The target is a bacterial thioesterase domain-containing protein.

Target sequence: MKSSSIKLRVRYPETDKMGVVHHTNYFVYFEMGRLEYLRSLGLPYPELEKENTQLAVLEAHCKYKAPARFDDVLVVETWLSGLSYAQMELSYKIWREEASDEDSRGTSPHTATQPRTLLAEGSTTLVCIDDNLKLKRIPDRIRNILPSEDTA

Starting minibinder sequence: GERLLRPRVRVTFEEDGKTYDRVKEAPVPASRVGQVVFSFTAPDGRELRIPLALMSAAALAAALRN

Here is the predicted structure of the unmutated complex.
Amino acid sequence: MKSSSIKLRVRYPETDKMGVVHHTNYFVYFEMGRLEYLRSLGLPYPELEKENTQLAVLEAHCKYKAPARFDDVLVVETWLSGLSYAQMELSYKIWREEASDEDSRGTSPHTATQPRTLLAEGSTTLVCIDDNLKLKRIPDRIRNILPSEDTA
Amino acid sequence: GERLLRPRVRVTFEEDGKTYDRVKEAPVPASRVGQVVFSFTAPDGRELRIPLALMSAAALAAALRN
């Protein structure tokens, strides 16, 4: 409940001429994680739109730690890290799973967890607005998931 | 009247045990937010272009009439 994760496999068009994922695509990965996080709360984004509700990004941060490459399997973790009347902060981590074929043939059970490398972390500050850019309160379904000590 | 928004993008790079921070922020009319691109240079010299529409394109497109 406090976080959600999605998996994706890096596709060739997402990489630049140097063979690594273009830095801008990390923000696309954040958006994918955010949309699925909201869906996990029962708030798929099209339903928000039907309720005259938009979440616009006012601030964004990405800390790039290591590159991702074509065909990597990425895990995007997303969680709500801040909340106010009309704003929310979502935080993200992007991991690369280090799954290999050697491990598929029964490497010792004591290595059952997949190692992973932290590639990036970041956050987005979103404002809740209607179609006329007027502020709206963050929906209760979002508000109800934070403990009171994490709420602003 | 057309409201000004102040989008802000921060990128942080880790290289050789050092941290490099870059921040861009600008007031823009709400109707032009979808046209904003912040450009940064990574420590390895690669250009990083961040279109604001990419980060919340669905919301901004709806608000700005696509």

None of these binders has been made or tested; all structures and effects on binding are predictions.

The first design puts valine in place of Glu14 and proline in place of Ile50. In the starting binder, Glu14 forms salt bridges with target Lys63 and Lys65 and pairs its backbone with target Tyr64, while Ile50 rests against target Thr24 and Phe27. Introduced together, the replacements are a large predicted setback for binding. No reliable bound arrangement emerges. Lost charge pairing could be responsible, as could proline disrupting a strand.

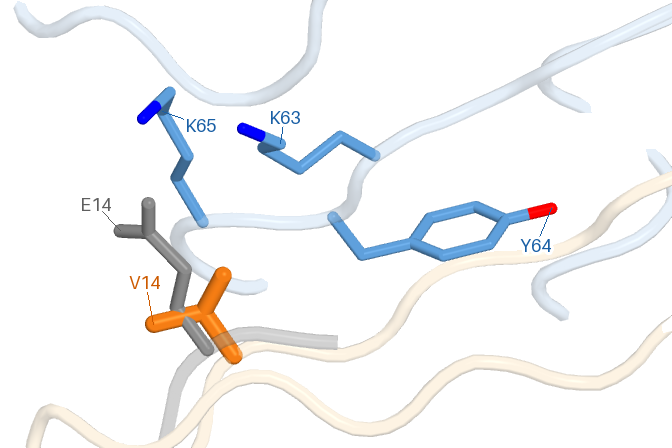
Valine in place of Glu14 beside target Lys63, Tyr64 and Lys65, with the old side chain gray, the new one orange and target residues blue. Each close-up shows one of several predicted models, with close polar atoms joined by dashes; only those that persist from model to model count as bonds in the text.

The starting binder, still the best so far and therefore the parent, next receives isoleucine in place of Thr12 and threonine in place of Leu48. Thr12 hydrogen-bonds to target His61, touches Lys63 and pairs with the backbone of Cys62 and Tyr64; Leu48 lies against target His23 and Tyr64. The interface is predicted to be far less stable. The binder cannot be placed with confidence, perhaps because it gives up both a hydroxyl and nonpolar bulk.

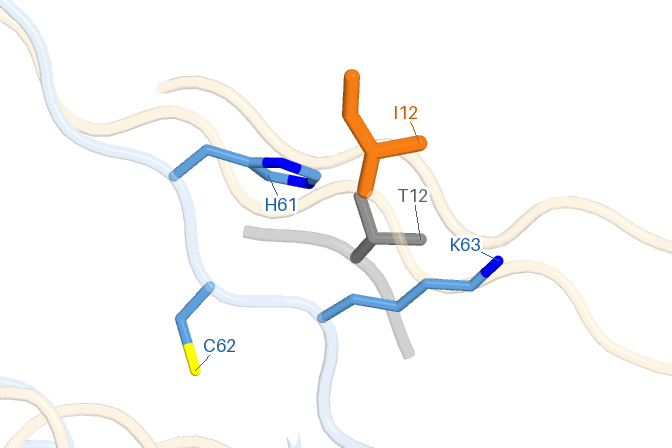
Isoleucine in place of Thr12, overlaid on the parent's pose, with target His61, Cys62 and Lys63.

Leucine in place of Arg46 comes with glutamine in place of Met55. Arg46 forms a salt bridge with target Asp16; Met55 nestles among target Phe27, Val57 and Ala60, its backbone hydrogen-bonded to Arg34. This variant's computed binding is far weaker than the parent's. Its contacts are unresolved, but removing a charge pair and putting an amide in a hydrophobic patch are both plausible costs.

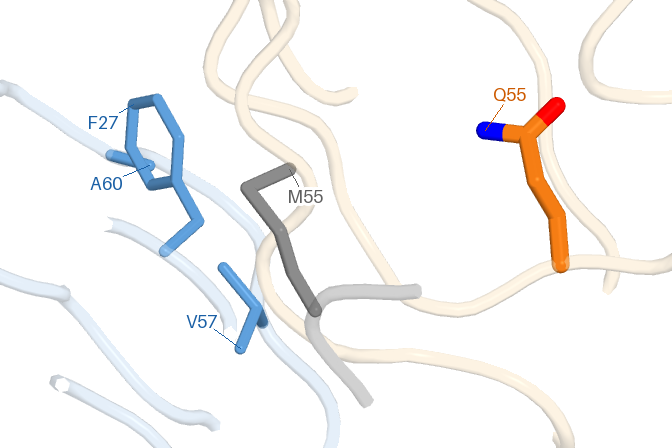
Glutamine in place of Met55, overlaid on the parent's pose, with target Phe27, Val57 and Ala60.

The next design has threonine in place of Glu25, which has no lasting target contact, and glutamate in place of Arg46, the partner of target Asp16. It is modelled as a severely compromised binder, with no dependable bound position. Repulsion between the new glutamate and target Asp16 is a reasonable explanation, though neither replacement is isolated.

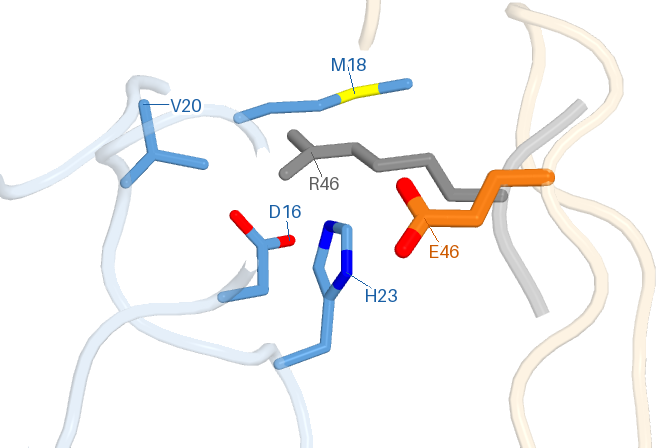
Glutamate in place of Arg46, overlaid on the parent's pose, with target Asp16, Met18, Val20 and His23.

Valine in place of Ala30 enlarges a binder loop residue that only grazes target Leu133. Introduced alone, it is predicted to be roughly neutral for binding. Valine meets Leu133 more fully, while binder Leu54 loses touch with target Thr24. The two small changes may offset each other, and the parent stays.

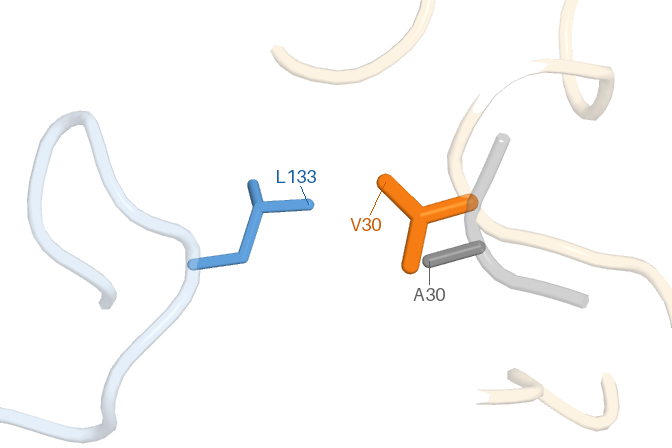
Valine in place of Ala30, beside target Leu133.

Asparagine in place of Ala42 alters the binder's third strand where it brushes target His23. The modelled interface is less stable than the parent's. Asparagine hydrogen-bonds to His23, but the binder shifts: its Leu5 reaches target Leu58, its Leu48 leaves target Tyr64, and its Leu54 leaves target Thr24 and Val28. The new bond seems not to repay the lost packing.

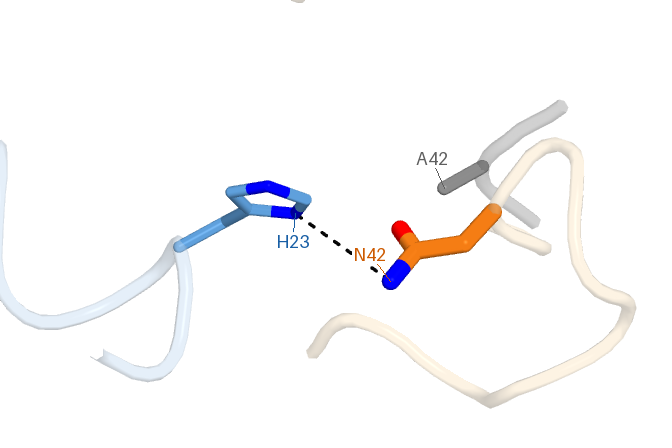
Asparagine in place of Ala42, beside target His23.

Lysine in place of Ile50 changes the fourth-strand side chain that sits against target Thr24 and Phe27. Predicted binding for this variant is much weaker than the parent's, and no trustworthy complex results. The likely reason is that a charged, flexible side chain is costly to bury against an aromatic ring where compact, nonpolar isoleucine fits.

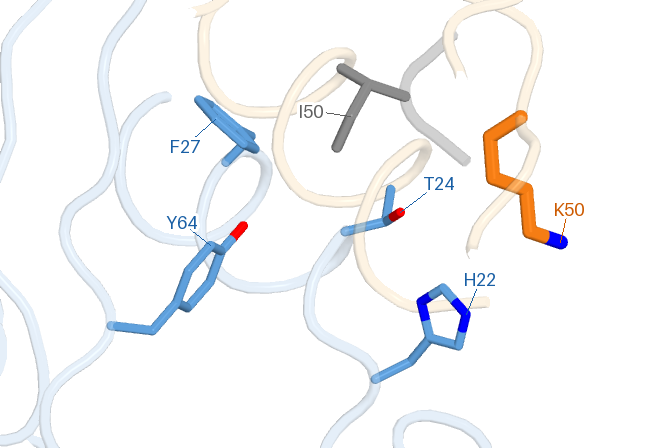
Lysine in place of Ile50, overlaid on the parent's pose, with target His22, Thr24, Phe27 and Tyr64.

Arginines in place of Ala61 and Ala62 change two positions in the binder's helix, neither in steady contact with the target. The variant behaves in prediction as an improved binder and becomes the parent. Arg61 makes no lasting contact, Arg62 just reaches target Glu49, Gln54 and Asp131, and binder Ser56 loses contact with target Val57. Positive charge near two acidic residues may help, though the gain belongs to the pair of replacements.

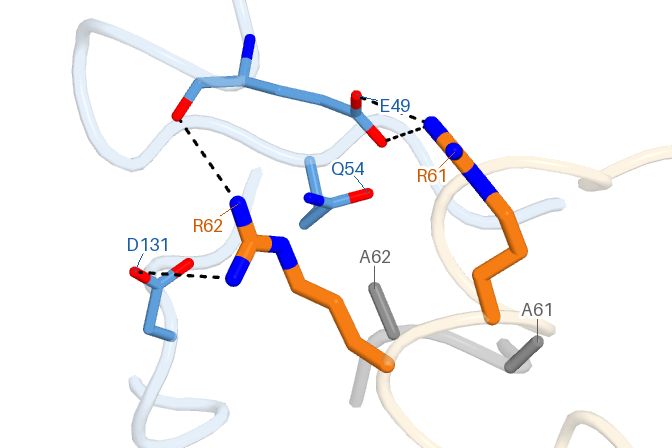
Arginines in place of Ala61 and Ala62, with target Glu49, Gln54 and Asp131.

This parent receives phenylalanine in place of Arg10 and glutamine in place of Glu47. Arg10 lies across target His61 and shares backbone hydrogen bonds with Ala60 and Cys62; binder Glu47 has no regular target partner. Together the replacements are a major setback for computed binding. With no credible placement to inspect, the cause is uncertain, though a rigid ring may fit poorly beside target His61.

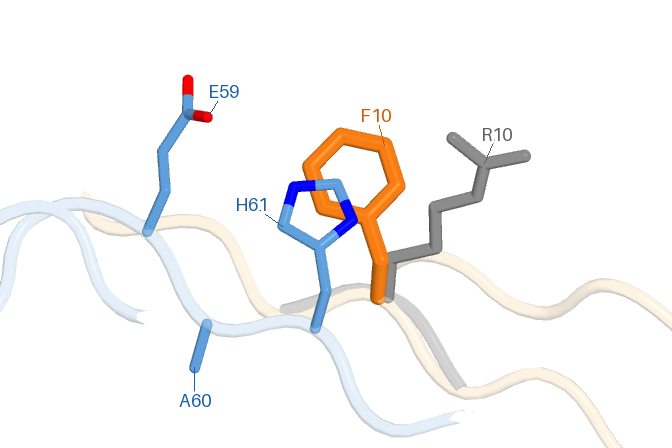
Phenylalanine in place of Arg10, with target Glu59, Ala60 and His61.

Leucine in place of Val33 lengthens a binder loop residue with no persistent target contact. The interface afterwards is predicted to be more stable, and Leu33 is carried forward. Leucine makes no steady contact either, and binder Glu14 loses its packing against target Lys65. The contacts do not explain the gain.

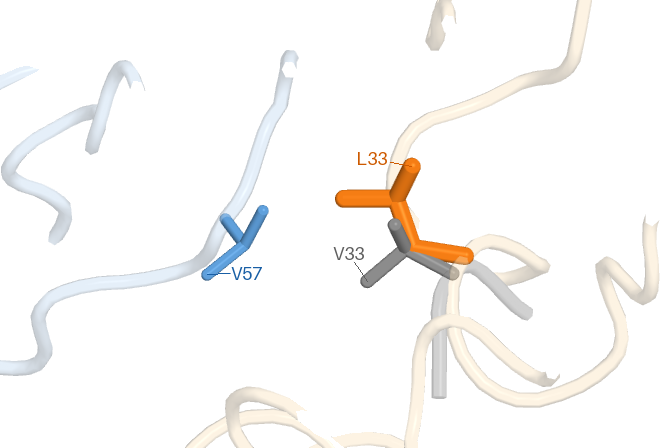
Leucine in place of Val33, with target Val57.

Valine in place of Ala30 is now combined with glutamate in place of Ala42. In this parent, Ala30 rests on target Leu133 and Ala42 lightly touches target His23. The variant's expected binding is far weaker than the parent's. Valine keeps the Leu133 contact and glutamate hydrogen-bonds to His23. Binder Ala59 gains contact with target Tyr45, while binder Arg62 loses a salt bridge that the parent now makes with target Asp131. Since valine was neutral earlier, glutamate is the likelier cause.

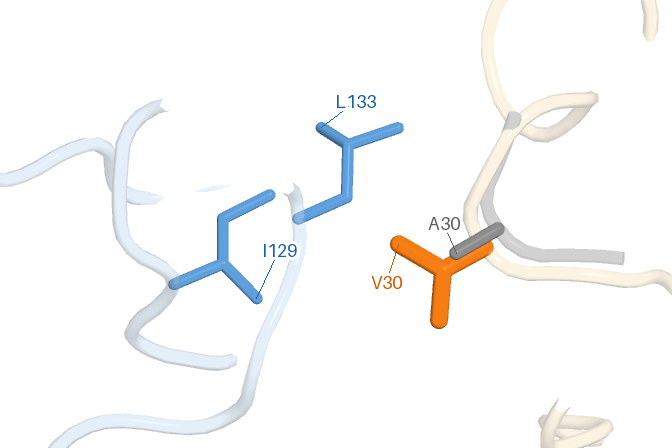
Valine in place of Ala30, with target Ile129 and Leu133.

Another design pairs valine in place of Ala30, next to target Leu133, with aspartate in place of Gln35, a loop residue without a steady target contact. It is modelled as about equivalent to the parent, which is retained. Valine still touches Leu133, and aspartate finds no partner. The bridge from binder Arg62 to target Asp131 disappears again, suggesting that this loss alone need not be costly.

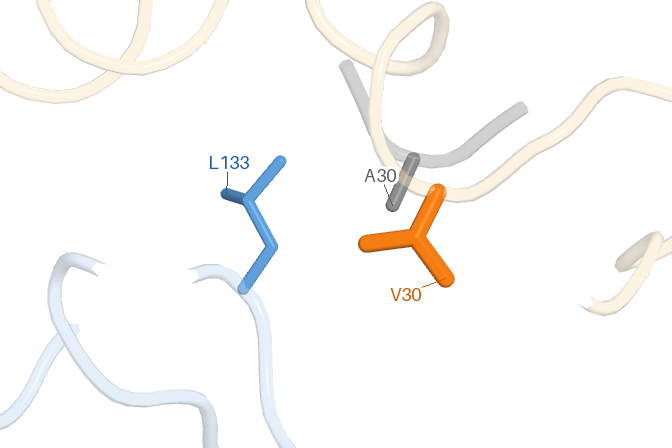
Valine in place of Ala30, next to target Leu133.

Glutamate in place of Ala42, at the edge of target His23, is then made alone. Introduced into this binder, it is a large setback for predicted binding. It hydrogen-bonds to His23 with no other contact changing, so the contacts do not account for the loss. Both asparagine and glutamate make this bond and fare worse than alanine, which suggests limited room or a penalty for taking a polar group out of water.

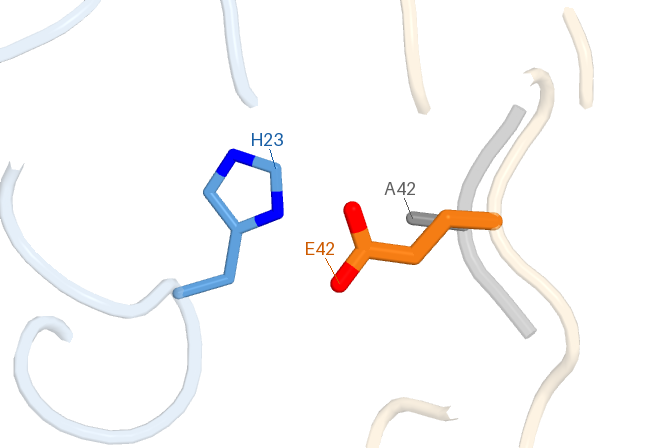
Glutamate in place of Ala42, beside target His23.

Leucine in place of Val11 accompanies valine in place of Phe40. Val11, on the binder's first strand, touches target Tyr64; Phe40, on its third, makes no consistent target contact. The resulting interface is computed to be more stable, and both replacements are kept. Leu11 spans target Phe27 and Tyr64. Binder Val9, Glu14 and Ile50 gain packing against target Ala60, Lys65 and Thr24, respectively, while binder Arg49 loses its backbone hydrogen bond to Thr24. Leucine may fill the space by the aromatic rings better, but this design cannot separate its effect from that of Val40.

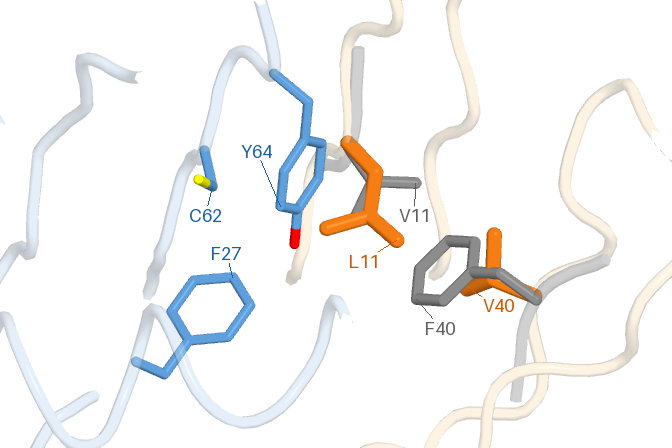
Leucine in place of Val11 and valine in place of Phe40, with target Phe27, Cys62 and Tyr64.

Methionine in place of Arg10 changes the residue that covers target His61 and pairs with the backbone of Ala60 and Cys62. This variant's modelled binding is weaker than the parent's. Methionine preserves those contacts, but binder Leu52 parts from target Val57 and binder Leu54 from target Thr24. Arginine's charge or polar tip may matter in ways the local contacts do not show, consistent with the earlier phenylalanine design.

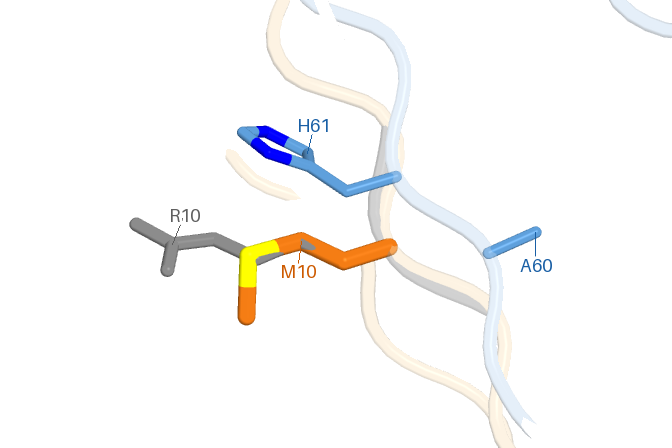
Methionine in place of Arg10, with target Ala60 and His61.

Next come leucine in place of Pro7, which leans on target Leu58, and tyrosine in place of Glu14, the partner of target Lys63, Tyr64 and Lys65. The variant behaves as a compromised binder in prediction. Leucine only skims Leu58; tyrosine lies against both lysines but lacks the salt bridges and the backbone bond to Tyr64. Binder Leu54 also loses target Thr24, and binder Arg62 its bridge to target Asp131. Loosening at either end of the first strand could be responsible.

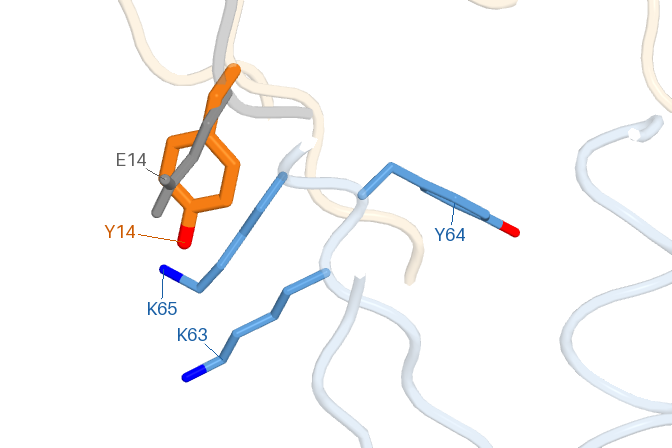
Tyrosine in place of Glu14, with target Lys63, Tyr64 and Lys65.

Valine in place of Leu11 restores the original residue against target Phe27 and Tyr64, while binder Val40 stays. The reversal is a predicted setback for binding. Valine still touches both rings, but binder Ala58 leaves target Tyr45 and binder Arg62 loses its bridge to target Asp131. This isolates a benefit of leucine in the present parent, probably from fuller packing against the same partners.

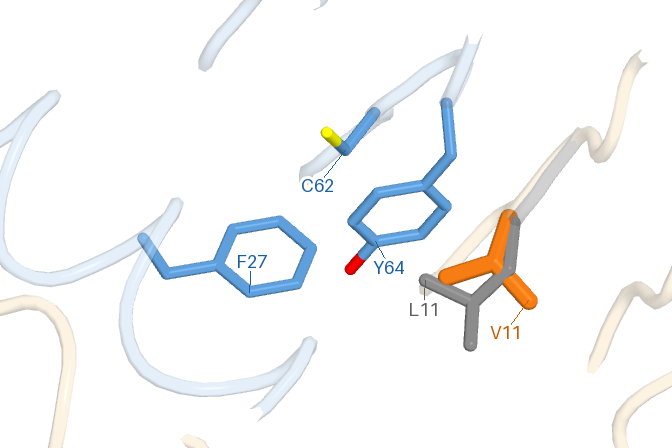
Valine in place of Leu11, with target Phe27, Cys62 and Tyr64.

Aspartate in place of Arg6 is paired with serine in place of Ala59. Arg6 has only a glancing contact with target Leu58, and Ala59, in the binder's helix, sits against target Gln54 and Ala56. The interface is expected to be far less stable, and no convincing bound arrangement is found. The charge reversal, a hydroxyl in a snug site, or both may be to blame.

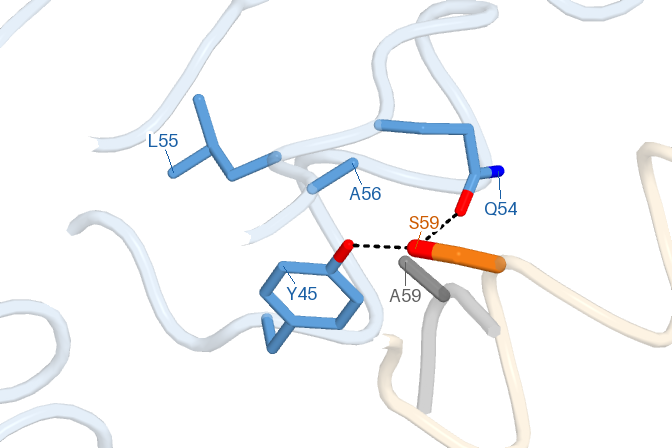
Serine in place of Ala59, with target Tyr45, Gln54, Leu55 and Ala56.

The best design overall carries leucine in place of Val11 and of Val33, valine in place of Phe40, and arginine in place of Ala61 and of Ala62. Its interface is modelled with confidence, and its predicted binding is far better than that of the start.

Final sequence: GERLLRPRVRLTFEEDGKTYDRVKEAPVPASRLGQVVFSVTAPDGRELRIPLALMSAAALRRALRN

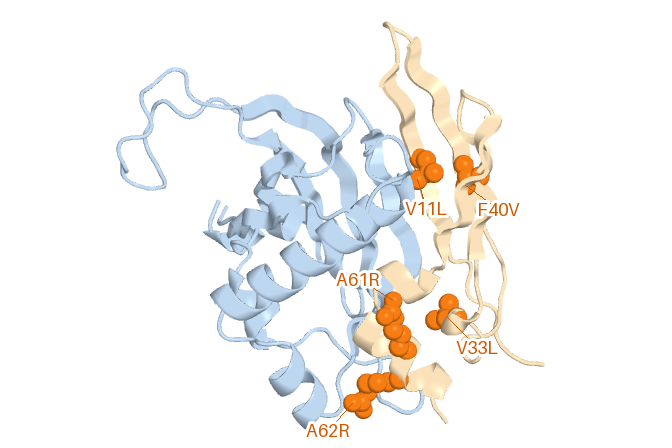
The whole final complex, with the target pale blue, the binder pale orange and the side chains that differ from the start as orange spheres.

The predictions favor a binder whose strand, residues 8 to 14, pairs backbone to backbone with target Leu58, Ala60, Cys62 and Tyr64. Along it they prefer arginine to methionine at position 10, over target His61, and leucine to valine at 11, against target Phe27 and Tyr64. Threonine at 12 for target His61 and glutamate at 14 for target Lys63 and Lys65 also look worth keeping, although both were changed only alongside other residues.

Beside that strand, the favored binder covers target His23, Thr24, Phe27, Val28 and Val57 with nonpolar side chains, its own Phe13, Leu48, Ile50, Leu52, Leu54 and Met55, with the most direct evidence for Ile50. It meets acidic target residues with arginines, at 46 for Asp16 and at 62 for Glu49 and Asp131, and keeps alanine at 42 and, less certainly, at 59. Leucine at 33 improves predicted binding without a steady target contact.

The predictions disfavor lysine at binder position 50 and larger polar residues at 42, even when these add a hydrogen bond. Paired replacements also caution against proline in the fourth strand, polar residues at 48 or 55, and acids in place of the binder's Arg6 or Arg46.